Engineer: The target is the bacterial mRNA interferase RelE/StbE: MDMYEVTLSKAAKKSIENLPMVDRKKLNRLIDSLKTTGPMQPSFRNFSKLGKDTYHCHLSYSWVACWRNENGTLTIEVYYVGSREKAPY

The starting nanobody, numbered sequentially along its chain, is: QVQLVETGGGLVQPGGSLRLSCTASGFTISKFHMNWVRQAPGKGLEWLSGIDGKKGNTYYADSVKGRFTISRDNAKNTLYLQMNSLQPDDTAVYFCAKNPYSYDDDDYVESPGIWGQGTQVTVSS

Co-folded model of the target and the binder:
């Protein structure tokens, strides 16, 4: 049962097309976990809070995902999927 | 059928303790990341604690670190949350929840994410 609605930004959706298959599978697992238990996902690699409402983890050495959840809402936006070097943090 | 059932909630005085139990059926609890989450009246969901599958590493929100302890008994297929030093703002419905897949890539098992029905904890004088 999904408790959270998870959306992806237009930029994140486009970046997924370039994601290696292994990293795409990890992203899908992350999205499913976000839908179920929300934005706190400490069992994912290098998970940390970036700010008040923003979070990240590594899908692999080279690839990261960033998401936001406004406190008190049941919505999460994955706003970045891409290289660690270009990540917006 | 895949199911999580929470028990152990109730009324407790400030400073008191409770142990919540979450019994799983239809899947093996030690294969999945398991979580405790609560919802206080008029508030959103707050993740409290998690325990990963085979490795058993534990994780805590800052708001409960040092007061709450997550554990499991694999033989009983049961997850626990020991809650100490309870205060009125710990009043909430407490849920256990299973993430939708095993975390061990070598032994990956896909399964739907599920929540229990919750158990009420009320901390009041």
């Amino acid at each position: 049962m999904d408790m959270y609605e998870v959306t992806l930004s237009k930029a994140a959706k486009k970046s997924i097309e370039n994601l290696p298959m292994v990293d795409r599978k990890k992203l899908n697992r992350l999205i499913d976990s976000l839908k179920t238990t929300g934005p706190m996902q400490p069992s994912f690699r290098n998970f940390s809070k970036l700010g008040k409402d923003t979070y990240h983890c590594h899908l692999s050495y080279s690839w990261v995902a960033c998401w936001r959840n406004e406190n008190g809402t049941l919505t999460i936006e994955v706003y970045y999927v891409g290289s660690r070097e270009k990540a917006p943090y | 059928q895949v199911q999580l059932v929470e028990t152990g909630g109730g009324l407790v005085q400030p400073g008191g303790s409770l142990r919540l139990s979450c019994t799983a059926s239809g899947f093996t609890i030690s294969k999945f990341h398991m979580n405790w989450v609560r919802q206080a009246p008029g508030k959103g969901l707050e993740w409290l604690s998690g325990i990963d599958g085979k490795k058993g590493n534990t994780y805590y929100a800052d708001s409960v670190k040092g007061r709450f302890t997550i554990s499991r008994d694999n033989a009983k297929n049961t997850l626990y949350l020991q809650m100490n030093s309870l205060q009125p703002d710990d009043t909430a419905v407490y849920f256990c929840a299973k993430n939708p897949y095993s975390y061990d890539d070598d032994d990956y098992v896909e399964s739907p994410g599920i929540w229990g029905q919750g158990t009420q904890v009320t901390v009041s004088s």

Analyst: All structures and binding changes here are computed predictions, not laboratory measurements.

Engineer: Binder H33, in CDR1, rests against target S43 and hydrogen-bonds to it. Does H33N reduce affinity?

Analyst: No, predicted affinity seems steady. Asparagine keeps the hydrogen bond, so the ring's packing looks dispensable. The starting design remains the template, our best so far.

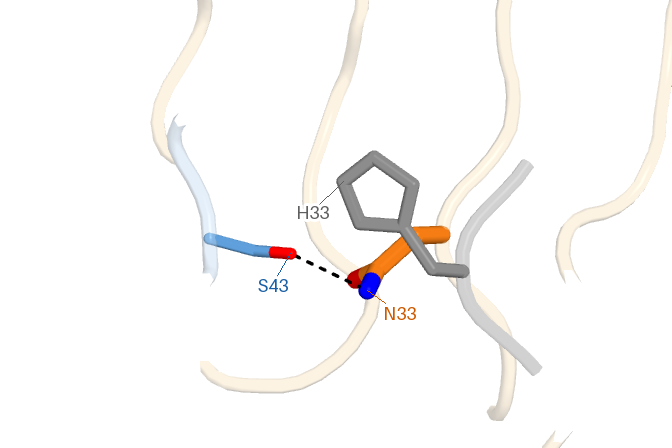
H33N beside target S43, with the old side chain gray, the new one orange and the target blue. Dashes in these pictures mark polar contacts in a single prediction; the text follows the consensus of the predictions, so the two can differ.

Engineer: Binder Y59, in CDR2, lies against target P42. Binder Y103, in CDR3, contacts target S43 and F44 and hydrogen-bonds to the latter's backbone. Do Y59F and Y103E improve or spoil binding?

Analyst: They improve predicted binding, and this variant becomes the template. Phenylalanine keeps the proline contact, while glutamate only grazes target R29 and S43. Its charge may suit the arginine, but this pair can't separate the mutations' effects.

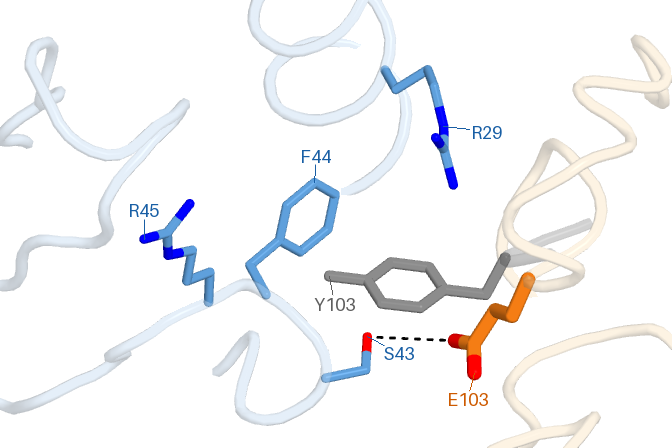
Y103E with target R29, S43, F44 and R45.

Engineer: In CDR3, binder Y101 packs against target R29 and D32, and binder Y108 against that same arginine. Is binding lost with Y101E and Y108E?

Analyst: Yes, predicted binding declines sharply, and no reliable pose emerges. Negative charge apparently can't replace both rings against this target helix.

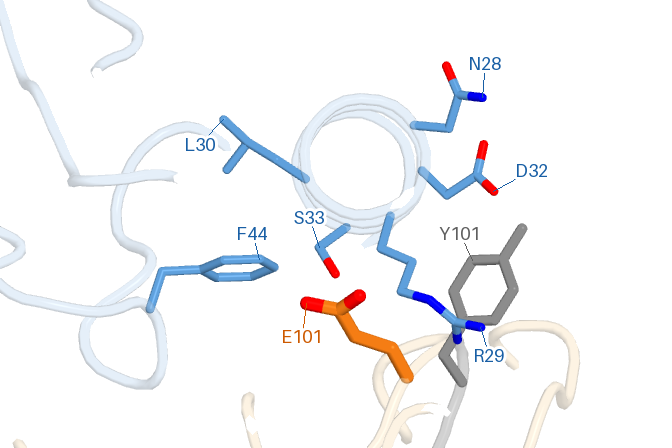
Y101E near target R29, D32, S33 and F44.

Engineer: Binder F59 touches target P42, while binder D104 has no consistent contact. Do F59Y and D104S reduce affinity?

Analyst: No, computed affinity is about level, so the template stays. Tyrosine still meets the proline, and serine brushes target R29. Either ring seems acceptable at binder position 59.

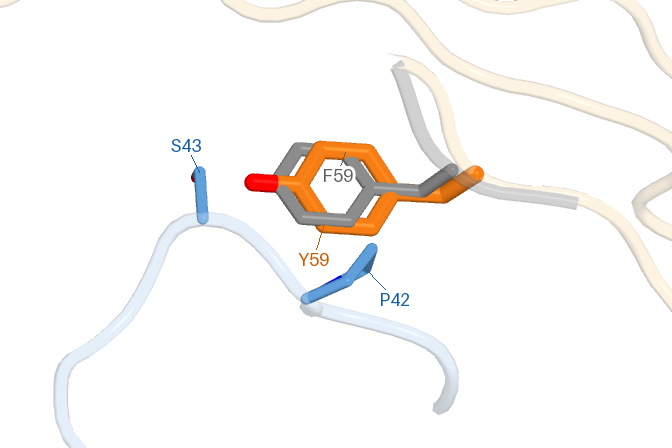
F59Y beside target P42 and S43.

Engineer: Binder F59 sits on target P42, and binder E103 skims target R29 and S43. Do F59V and E103L help or harm binding?

Analyst: They harm predicted binding greatly, leaving the pose uncertain. Valine may be too short to cover the proline, or the loss of glutamate's charge may matter.

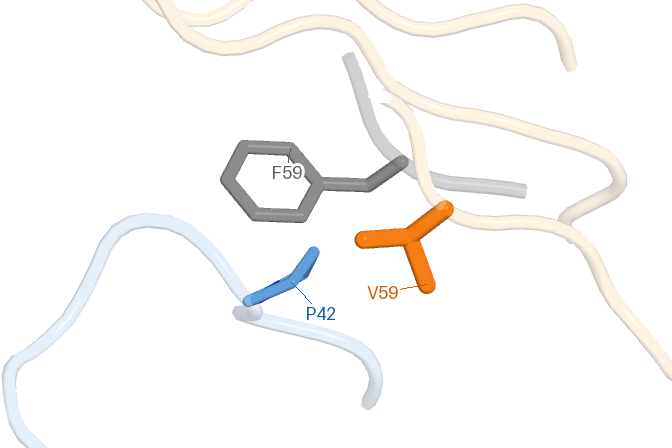
F59V beside target P42.

Engineer: Binder N99, in CDR3, hydrogen-bonds to target T37 and Q41, and binder Y101 leans on target R29 and D32. Is binding lost with N99L and Y101I?

Analyst: Yes, modelled binding falls steeply, with no dependable placement. Leucine's side chain can't form hydrogen bonds and isoleucine lacks a flat ring, so either could be responsible.

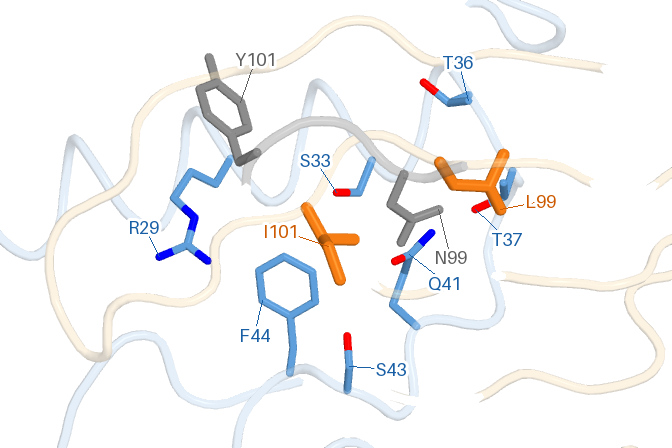
N99L and Y101I laid onto the template's pose, near target R29, S33, T37 and Q41.

Engineer: Binder V109 has no stable contact, while binder G113 makes a backbone-to-backbone hydrogen bond with target M1. Do V109S and G113A reduce affinity?

Analyst: Yes, expected affinity drops a long way, and the pose is unresolved. An added methyl might disturb the backbone pairing, though the valine could also be supporting CDR3's shape.

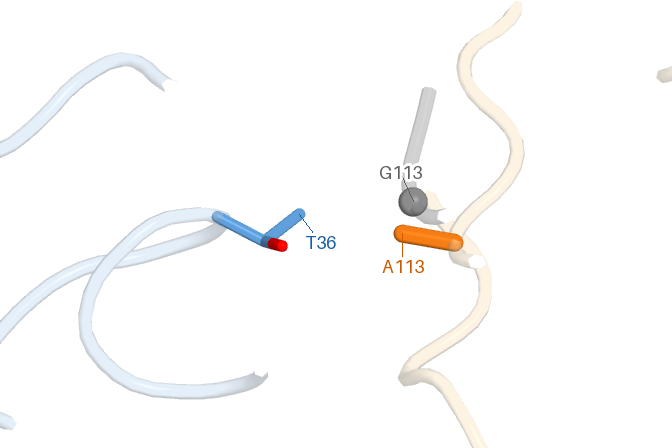
G113A near target T36.

Engineer: Binder H33 hydrogen-bonds to target S43, and binder N99 to target T37 and Q41. Do H33W and N99A improve or spoil binding?

Analyst: They spoil it badly in the prediction, which gives no trustworthy pose. Tryptophan may crowd the target loop, and alanine can't supply asparagine's side-chain bonds.

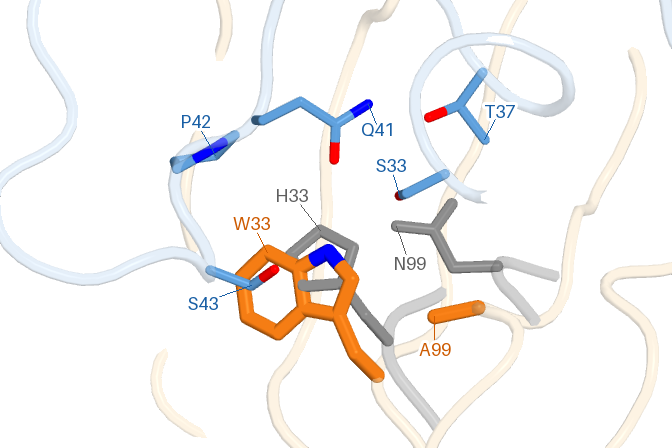
H33W and N99A with target T37, Q41, P42 and S43.

Engineer: Binder P100, in CDR3, nestles against target D32 and S33. Is binding lost with P100L?

Analyst: Yes, computed binding declines severely, and the binder can't be placed with confidence. This single mutation suggests that proline's compact shape or rigid backbone matters beside the helix.

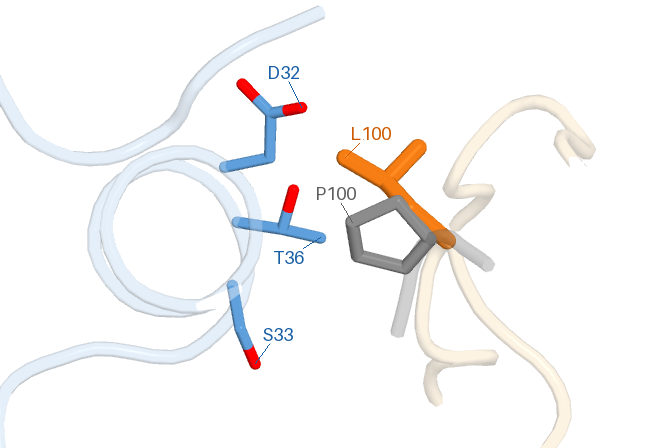
P100L with target D32, S33 and T36.

Engineer: Binder D52, in CDR2, grazes target S43, and binder P100 meets target D32 and S33. Do D52P and P100A reduce affinity?

Analyst: Yes, predicted affinity decreases greatly. The new proline has no steady contact, alanine touches only target D32, and binder N99 loses both hydrogen bonds. The original proline may hold its neighbour in position, but D52P could contribute too.

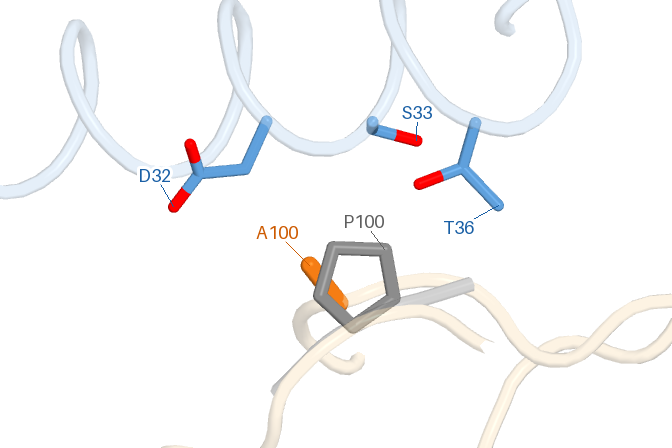
P100A with target D32, S33 and T36.

Engineer: Binder P100 has those same helix contacts, and binder I114 lightly touches target M1 and T36. Do P100N and I114L strengthen or weaken binding?

Analyst: They weaken modelled binding drastically, with no settled pose. That fits a need for proline, although the leucine's share is unknown.

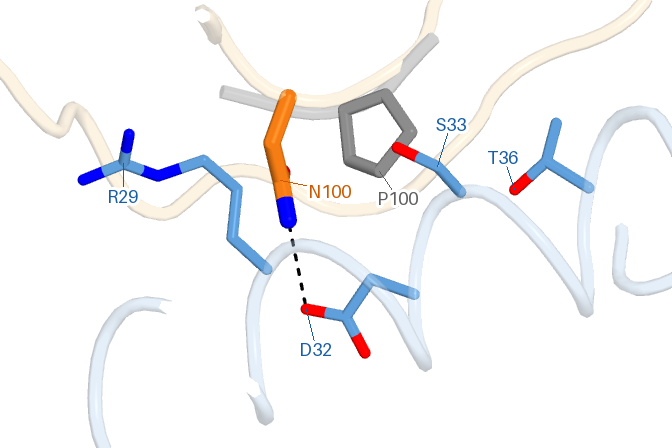
P100N with target R29, D32, S33 and T36.

Engineer: Binder F59 rests on target P42, and binder S102, in CDR3, brushes target R29. Is binding lost with F59Y and S102D?

Analyst: No, a gain is predicted, and this becomes the template. Tyrosine contacts target P42 and S43, while aspartate still only brushes the arginine. Binder N99 loses its bond to target Q41. Broader packing or charge attraction may outweigh that loss.

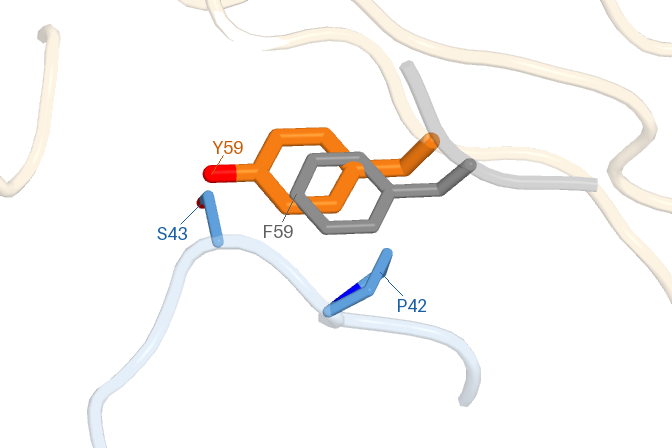
F59Y with target P42 and S43.

Engineer: Binder A97, at the base of CDR3, just reaches target T37. Does A97Q reduce affinity?

Analyst: Yes, computed affinity falls sharply, and the pose becomes unreliable. There is probably too little room for glutamine.

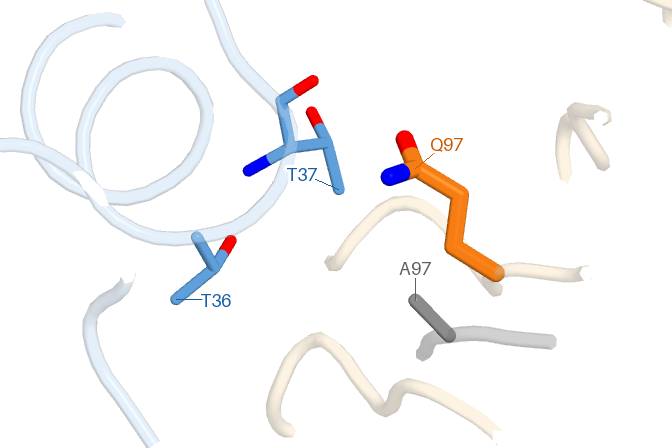
A97Q beside target T36 and T37.

Engineer: Binder Y101 packs against target R29 and D32, now hydrogen-bonding to the latter, and binder Y108 also lies on the arginine. Do Y101K and Y108P improve or spoil binding?

Analyst: They spoil predicted binding severely, and no convincing pose remains. Both rings are gone again, which may be enough. Lysine might also repel the arginine, and proline might distort the loop.

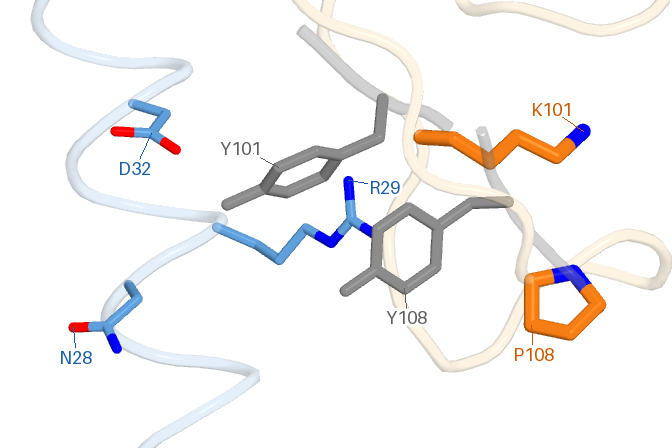
Y101K and Y108P with target N28, R29 and D32.

Engineer: Binder D104 still has no regular partner on the target. Is binding lost with D104S alone?

Analyst: No, a large gain is predicted, making this the template. Serine has no steady contact either, but binder N99 regains its bond to target Q41, perhaps because CDR3 settles differently. The earlier serine variant, which only matched its template, differs from this one just in lacking S102D. That suggests the aspartate contributes here.

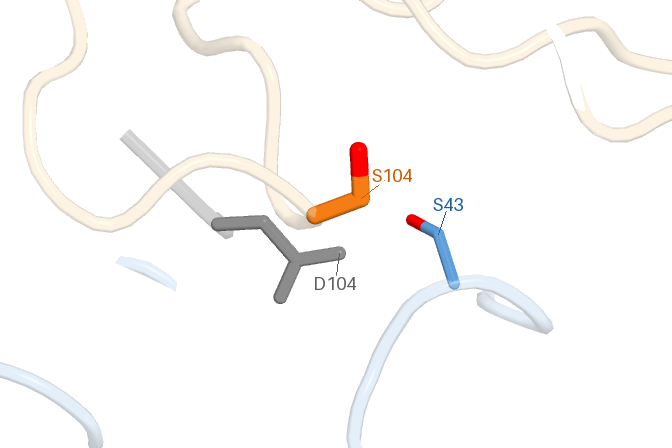
D104S near target S43.

Engineer: Binder E103 now packs against target S43 and F44. Does E103Y reduce affinity?

Analyst: Yes, predicted affinity decreases greatly, so glutamate stays. Tyrosine contacts target R29 and F44, while binder N99 loses its bond to target Q41 and binder P100 loses contact with target S33. The bulkier ring seems to displace the loop.

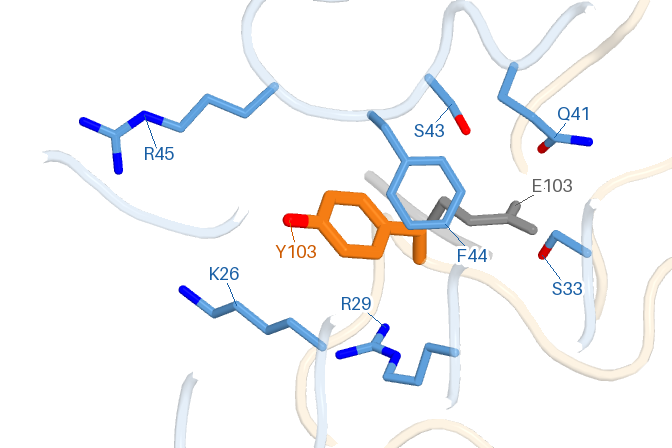
E103Y with target R29, S33, Q41, S43 and F44.

Engineer: Which design comes out best overall?

Analyst: The one carrying S102D, Y103E and D104S, with binder position 59 back at tyrosine. It has a confidently modelled interface and is predicted to bind far better than the start: QVQLVETGGGLVQPGGSLRLSCTASGFTISKFHMNWVRQAPGKGLEWLSGIDGKKGNTYYADSVKGRFTISRDNAKNTLYLQMNSLQPDDTAVYFCAKNPYDESDDDYVESPGIWGQGTQVTVSS

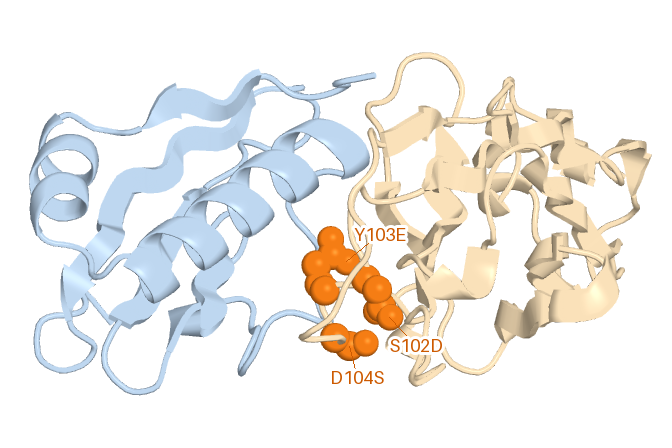
The final complex, with the target pale blue, the binder pale orange and side chains that differ from the start as orange spheres.

Engineer: What does this target want from a binder?

Analyst: The predictions favor a CDR3 fitted closely to the target's helix and the loop after it. That means asparagine at binder position 99 to hydrogen-bond with target T37 and Q41, proline at 100 against target D32 and S33, and tyrosines at 101 and 108 on target R29. Of these, only the proline is tested alone. At binder positions 102 to 104, they favor aspartate, glutamate and serine, so where the negative charge sits seems to matter more than how much there is.

They also favor an aromatic ring at binder position 59 over target P42. The binder's framework, never varied here, supplies further packing: L45 on target M3, Y4 and L74, W47 on target M40 and P42, and W115 on target M3 and T36.

The predictions argue against bulk at binder position 97, replacing the proline at 100, removing both tyrosines at 101 and 108, or restoring tyrosine at 103. Keeping binder G113 for its backbone bond to target M1 also looks prudent, though that rests on a paired mutation.